# Tuning an antibody against a Sphingomonadaceae protein

The target was a protein from Sphingomonadaceae annotated as a signal peptide protein, and the sequence used may represent just one domain. Its binding site spanned strands and loops, with a patch of proline, methionine and phenylalanine side chains alongside lysines.

Target sequence: MTTEVWDCVTKAPFGEQKSVFTIVRDGDSFTGSNVADIGVLPVIDGRIEGDRLVWKMPTTKPMPMTLIGKAVIDGDRLEGTVTIGPMGKAAMTGVRRS

The binder was an antibody Fv, comprising the variable domains of a heavy chain (HC) and a light chain (LC).

Starting design: VH: QITLKESGPTLVKPTQTLTLTCSFSGFSLSTAGNIVGWIRQPPGKALEWLALIVSSDRKFHTTSLKTRLTISKDTSKNQVVLTMTNMDPVDTATYYCARDEFTWDYNKEPNEIWGQGTTVTVSS VL: ELVLTQPPSVSAAPGQKVTISCSGSSSNVGYPPVSWYQQLPGTAPKLLIYDNGKRPSGIPDRFSGSKSGTSATLGITGLQTGDEADYYCGTWDESTDLEVFGGGTELTVL

Predicted starting complex, target first:
């Protein structure tokens, strides 16, 4: 298992959100969380395909909803999206903390 | 205080087009994060989401009715309009509009507000 | 497609406790949060429980929710005649990108 910490920004039409994305790799899967000033979103069903990450984050606003994250890691950079159901996709970028 | 009210015909004939208006106050669809949608409930049956519109004008329609549904907003009038074509007796239901919000504030409790509903009967 | 199954009806006397179950048609009722809605006769549904067991402001603590495995449960203690209503569970259906509701449970207070 390896632990990675990323400083991330998610940009959506309703504002930007900074977060600390913690990734704990275990084979083809990962666990972790996204921590922001306003709360914590746990990682559910984290999967790894080479440099690609796919995961889910449950939420209750506007309704019970699952946010879907997809990202590619290239060295010290993370680039991807968070899908927010009918709200569409928000861009997510990150820089490795180290 | 957020309020929503549905208006439109209460009786339509098969094959006609239904147009329902949701008039609301206490929020604006020009404000990011707001969602207005339509839900129906046939007599004695489960609730079913039909369509949603968000402040950015993105729209979603339930797959089974996508070709029959149109949703639009008029932000200046605080209205959302649902149009449903080719009405059939099985579409007899109470139709609700509802507002909710998406926010990055995970600790904020849901603020989901429903209108009182309008009953639409589809009969010849 | 996710189907949420509830008993069609339950009943109990005033002051008693009742539980209402919500089971998924597959293993998908595992992690998405479950909400519960109360629909009093002739009124719109009202959010009663969210995030499996949290209560919005104004909902008394005699209403409770829990989730275990693939099943969710609404509990109501100290039943009152004003609790006669239809109760619906709801959760996210990833295949449709919509909330899906259960078929509803009619609560009668005898």
């Amino acid at each position: 298992m390896t632990t990675e910490v990323w400083d991330c920004v998610t940009k959506a039409p309703f504002g930007e959100q900074k977060s600390v994305f913690t990734i704990v790799r275990d084979g083809d899967s990962f666990t972790g969380s996204n921590v922001a000033d306003i709360g914590v979103l746990p990682v559910i069903d984290g999967r790894i395909e080479g440099d690609r990450l796919v995961w889910k984050m449950p939420t209750t606003k506007p309704m019970p909803m699952t946010l879907i994250g997809k990202a590619v890691i290239d060295g010290d950079r993370l680039e991807g999206t968070v899908t927010i159901g009918p709200m569409g996709k928000a861009a997510m970028t990150g820089v490795r903390r180290s | 205080q957020i309020t929503l009210k549905e208006s439109g015909p209460t009786l339509v004939k098969p094959t006609q087009t239904l147009t329902l208006t949701c008039s609301f106050s206490g929020f604006s669809l020009s404000t990011a994060g707001n969602i207005v949608g339509w839900i129906r409930q046939p007599p004695g049956k489960a609730l079913e989401w039909l369509a949603l519109i968000v402040s950015s004008d993105r729209k979603f329609h339930t797959t089974s009715l996508k070709t029959r549904l149109t949703i639009s907003k008029d932000t200046s009038k605080n209205q959302v309009v649902l149009t449903m074509t080719n009405m059939d007796p099985v579409d007899t239901a109470t139709y609700y509009c509802a507002r909710d919000e998406f926010t990055w504030d995970y600790n904020k409790e849901p603020n989901e507000i429903w209108g009182q509903g309008t009953t639409v009967t589809v009969s010849s | 497609e996710l189907v949420l199954t509830q008993p069609p009806s339950v009943s109990a006397a005033p002051g008693q406790k009742v539980t209402i179950s919500c089971s998924g048609s597959s293993s998908n009722v595992g992690y998405p949060p479950v909400s519960w809605y109360q629909q009093l006769p002739g009124t719109a549904p009202k959010l009663l429980i969210y995030d499996n067991g949290k209560r919005p402001s104004g909902i008394p603590d005699r209403f409770s929710g829990s989730k275990s495995g693939t099943s969710a449960t609404l509990g109501i203690t100290g039943l009152q005649t004003g609790d006669e209503a239809d109760y619906y569970c709801g959760t996210w259906d990833e295949s449709t990108d919509l909330e899906v509701f259960g078929g509803g449970t009619e609560l009668t207070v005898l």

Numbering runs sequentially along each chain, without a standard antibody scheme, and residues with no HC or LC label belong to the target. Every structure here was predicted, and every binding outcome was inferred from those models rather than measured. Each round modified the current lead, the best design up to that point.

## Round 1: HC 106 and 108

The opening substitutions were Y to Q at HC position 106 and K to E at HC position 108. Both original CDR-H3 residues hydrogen-bonded to K61 through their backbones, and the tyrosine also lay against L41.

Predicted binding became much stronger, making this the current lead. HC Q106 only grazed D37, I38 and K61, while HC E108 had no stable contact. Elsewhere, HC D100 and HC F102 gained M63, HC A32 gained P13, and HC I35 lost P62 and M87. The loop may have settled more favorably, though neither substitution was tested alone.

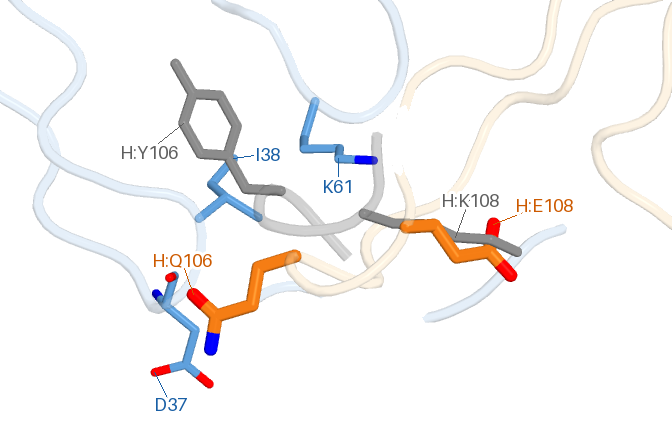
HC Y106Q and HC K108E near D37, I38 and K61, with the old binder overlaid on the new pose, old side chains in gray, new ones in orange and target residues in blue. Throughout, dashed lines are the polar contacts of just the one model drawn; the text follows the consensus of the predictions, so the two can differ.

## Round 2: HC 58 and LC 51

R to M at HC position 58 accompanied D to R at LC position 51. The CDR-H2 arginine had hydrogen-bonded to the P86 backbone, and the CDR-L2 aspartate had touched T60.

The pair gave much weaker predicted binding, and the antibody could not be placed reliably. Methionine cannot replace that hydrogen bond, and the new arginine may have repelled K61.

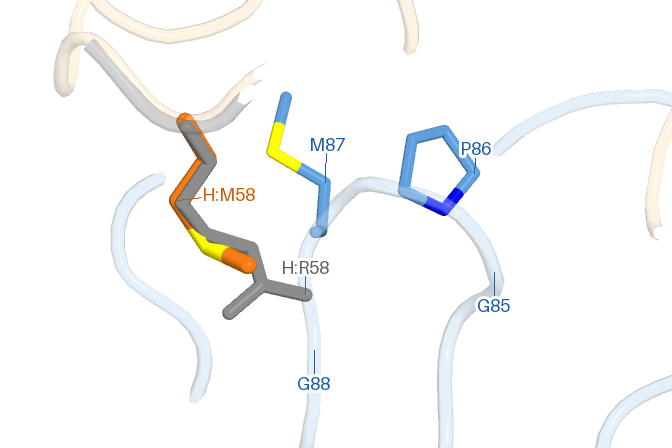
HC R58M overlaid on the earlier pose beside P86 and M87.

## Round 3: LC 92 and 97

CDR-L3 received W to F at LC position 92 and D to R at LC position 97. The tryptophan had rested against M63, M65 and P86, the aspartate against G85.

Binding was predicted to be far weaker, with no dependable pose. A smaller ring might have covered the nonpolar patch less well, although the charge reversal could also have contributed.

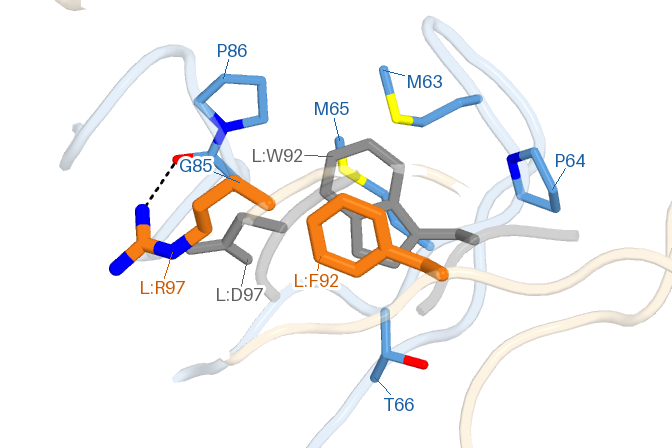
LC W92F and LC D97R with M63, M65, G85 and P86.

## Round 4: HC 54 and LC 51

Next came V to T at HC position 54 and D to E at LC position 51. The CDR-H2 valine had contacted P86 and M87, while the aspartate sat against T60.

Stronger predicted binding made this the current lead. HC T54 kept the valine's contacts, and LC E51 retained T60 while adding a salt bridge to K61. Glutamate's longer reach is a plausible explanation, but the threonine may have helped too.

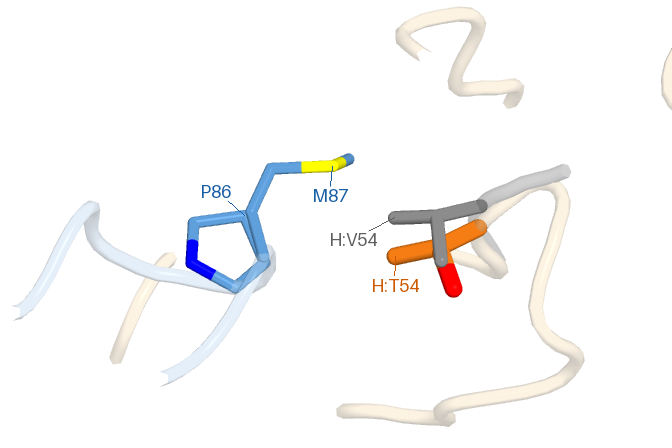
HC V54T beside P86 and M87.

## Round 5: HC 103 and LC 33

This round paired T to S at HC position 103 with P to V at LC position 33. The CDR-H3 threonine had shared a backbone-to-backbone hydrogen bond with P62, and the CDR-L1 proline had touched T60 and P64.

Predicted binding weakened sharply. LC V33 preserved the proline's contacts, but HC S103 lost its hold, and neighboring HC W104 left I38, K61 and P62 while gaining T10. Both replacements allow more backbone freedom, which may have unsettled the loops.

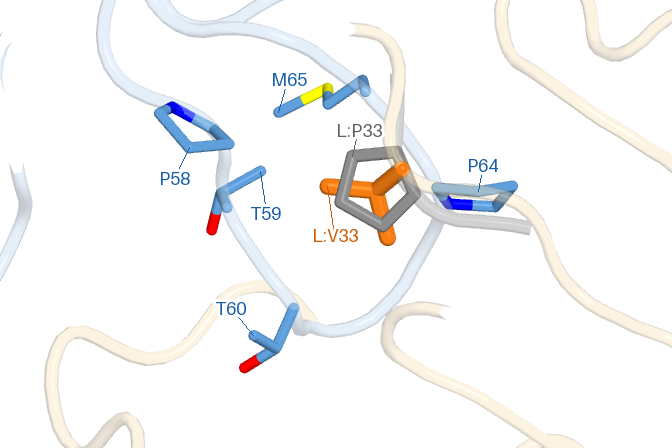
LC P33V near T60 and P64, with the old binder overlaid on the new pose.

## Round 6: HC 104 and LC 94

W to H at HC position 104 was combined with E to I at LC position 94. The tryptophan had contacted F14, G15, Q17, I38, K61 and P62, hydrogen-bonding to the G15 backbone. The CDR-L3 glutamate had formed a salt bridge with K56 and touched T66.

The result was far weaker predicted binding and no trustworthy pose. Histidine probably could not span the same surface, and isoleucine cannot form a salt bridge.

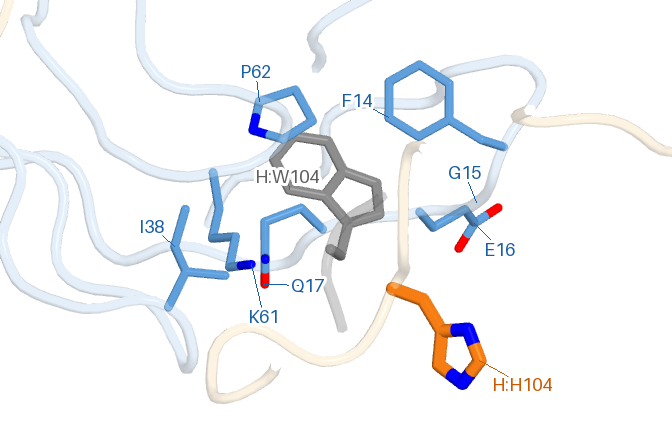
HC W104H overlaid on the earlier pose among F14, G15, I38 and K61.

## Round 7: LC 29 and 97

The substitutions were V to Y at LC position 29 and D to R at LC position 97. The CDR-L1 valine had brushed D45, and the aspartate had lain against G85 and P86.

Predicted binding was essentially unchanged, so the current lead stayed. LC Y29 reached I44 and LC R97 hydrogen-bonded to the G85 backbone, while LC E94 lost T66. Tolerance of arginine here suggests that losing LC W92 was the larger problem in round 3.

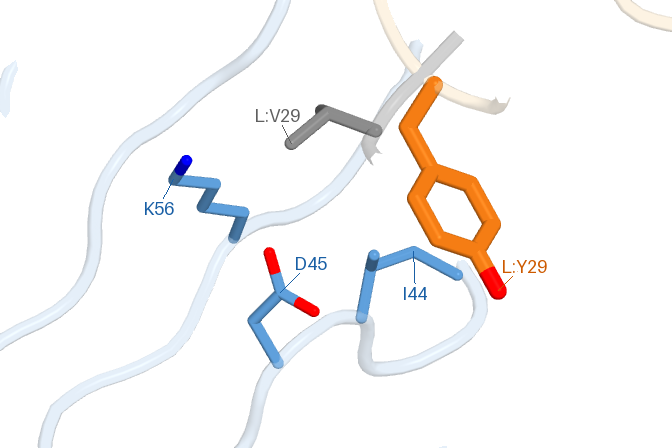
LC V29Y near I44, D45 and K56.

## Round 8: HC 33 and 60

G to A at HC position 33 came with F to L at HC position 60. The CDR-H1 glycine had lightly touched F14 and M87, and the CDR-H2 phenylalanine had met P86.

This variant's predicted binding was much weaker. HC A33 grazed F14 and HC L60 kept P86, but LC E51 lost its salt bridge and LC W92 lost M63. Small heavy-chain changes may thus have shifted the wider interface.

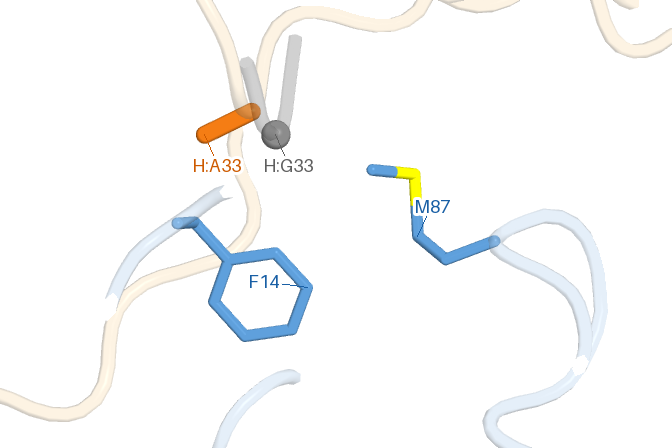
HC G33A beside F14 and M87.

## Round 9: HC 104 and LC 29

W to L at HC position 104 joined V to Q at LC position 29. The tryptophan had stretched from F14 and G15 to K61 and P62, whereas the valine only skimmed D45.

Far weaker predicted binding followed, without a reliable pose. Like histidine, leucine lacks tryptophan's broad surface, making that substitution the likelier cause.

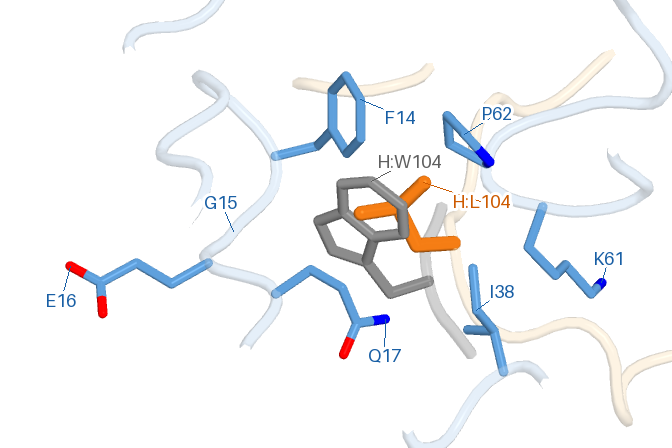
HC W104L overlaid on the earlier pose near F14, G15, K61 and P62.

## Round 10: HC 33 and LC 29

G to A at HC position 33 returned, now with V to I at LC position 29. The glycine had made glancing contact with F14 and M87, the valine with D45.

Predicted binding came out much weaker. HC A33 pressed against F14, its neighbor HC A32 lost P13 and F14, and LC I29 made no lasting contact. The alanine may have disturbed the shape of CDR-H1.

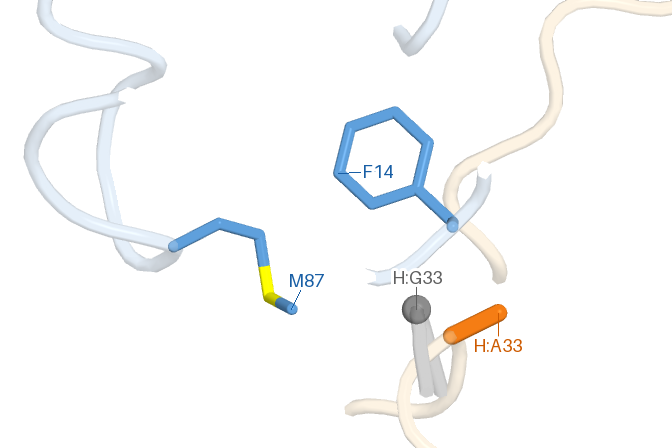
HC G33A with F14 and M87.

## Round 11: HC 33 and LC 29

The same lightly engaged residues, near F14 and M87 and near D45 respectively, underwent G to A at HC position 33 and V to E at LC position 29.

Binding was predicted to be weaker, though less drastically. HC A33 brushed M87, LC E29 brushed I44, and HC A32 again lost F14. Alanine had now accompanied a decline with several different partners, suggesting that this loop favored glycine's small size or flexibility.

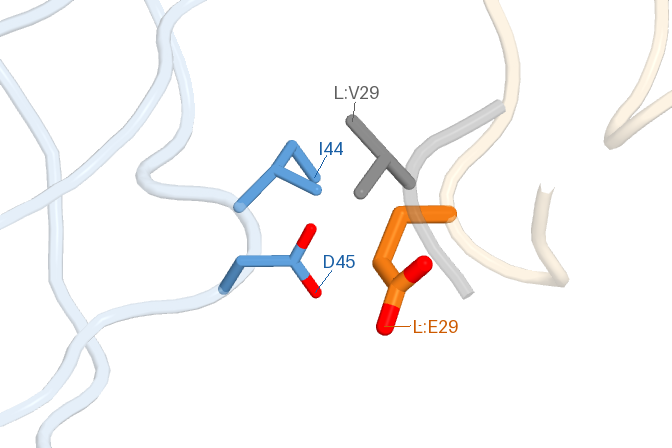
LC V29E near I44 and D45, with the old binder overlaid on the new pose.

## Round 12: HC 33 and 102

G to Y at HC position 33 was paired with F to I at HC position 102. The glycine had skimmed F14 and M87, while the CDR-H3 phenylalanine nestled among F14, P62, M63, M65, I84, P86 and M87.

Predicted binding was far weaker, and no convincing pose emerged. Isoleucine may have underfilled the hydrophobic patch, tyrosine may have crowded it, or both.

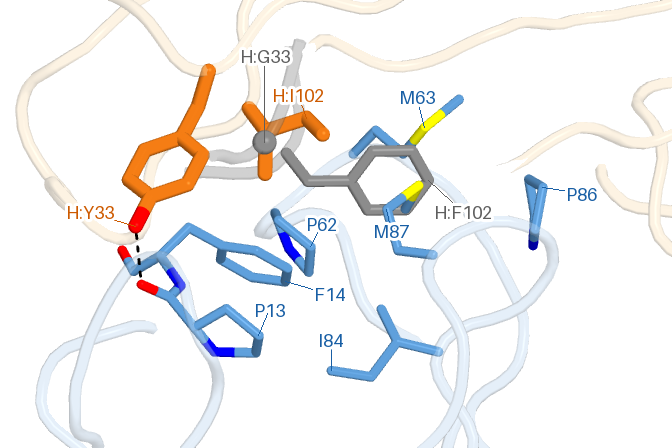
HC F102I and HC G33Y among F14, P62, M63 and M87.

## Round 13: HC 54 and 58

CDR-H2 took T to A at HC position 54 and R to L at HC position 58. Both original residues had touched M87, and the threonine also met P86.

Together they weakened predicted binding greatly, leaving the pose uncertain. The shorter side chains perhaps no longer supported this edge of the site.

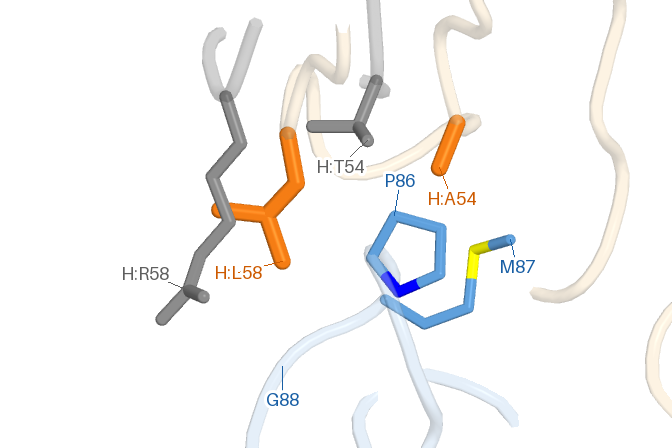
HC R58L and HC T54A beside P86, M87 and G88.

## Round 14: LC 28 and 97

N to I at LC position 28 accompanied D to E at LC position 97. The CDR-L1 asparagine had just reached D45, and the aspartate had contacted G85 and P86.

Predicted binding was weaker. LC I28 had no persistent contact, while LC E97 kept the aspartate's partners. These small contact differences did not explain the decline.

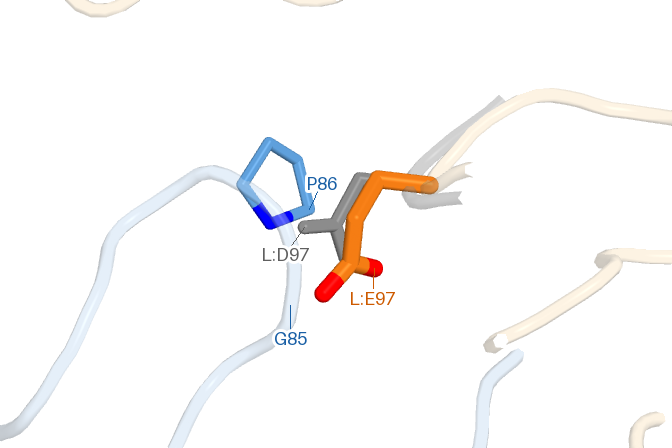
LC D97E beside G85 and P86.

## Round 15: HC 103 and LC 94

T to I at HC position 103 came with E to S at LC position 94. The threonine's backbone had bonded to P62, while the glutamate paired with K56 and touched T66.

The variant showed much weaker predicted binding and could not be positioned with confidence. Losing the salt bridge, disturbing CDR-H3, or both could account for this.

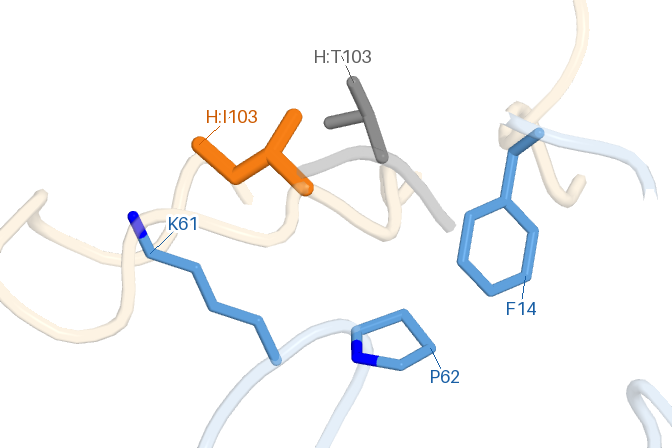
HC T103I near F14, K61 and P62.

## The best design

The round 4 design remained the best, carrying HC T54, HC Q106, HC E108 and LC E51. Its interface was modelled with confidence, and its predicted binding was much stronger than the starting design's.

Final design: VH: QITLKESGPTLVKPTQTLTLTCSFSGFSLSTAGNIVGWIRQPPGKALEWLALITSSDRKFHTTSLKTRLTISKDTSKNQVVLTMTNMDPVDTATYYCARDEFTWDQNEEPNEIWGQGTTVTVSS VL: ELVLTQPPSVSAAPGQKVTISCSGSSSNVGYPPVSWYQQLPGTAPKLLIYENGKRPSGIPDRFSGSKSGTSATLGITGLQTGDEADYYCGTWDESTDLEVFGGGTELTVL

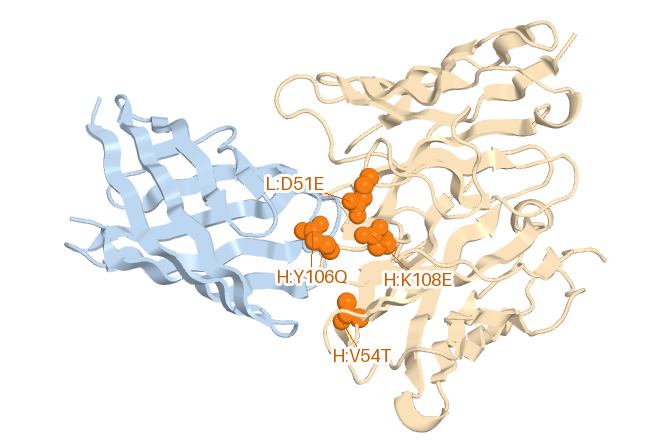
The final complex, with the target in pale blue, the binder in pale orange and side chains that differ from the start as orange spheres.

## What this target wants from a binder

The predictions favored large aromatic side chains on the nonpolar surface: HC F102 among F14, M63 and M87, HC W104 spanning G15 and P62, and LC W92 against M63, M65 and P86. HC T54, HC R58 and HC F60 supported the edge at P86 and M87. Acidic side chains suited the lysines, with LC E51 reaching K61 and LC E94 pairing with K56.

The models also favored keeping HC G33, HC T103 and LC P33, probably for loop shape, whereas LC positions 29 and 97 tolerated some change. Because substitutions always came in pairs, these individual preferences remain inferences. Overall, the predictions argued against shrinking the central aromatics, removing the lysines' acidic partners or adding bulk at HC position 33.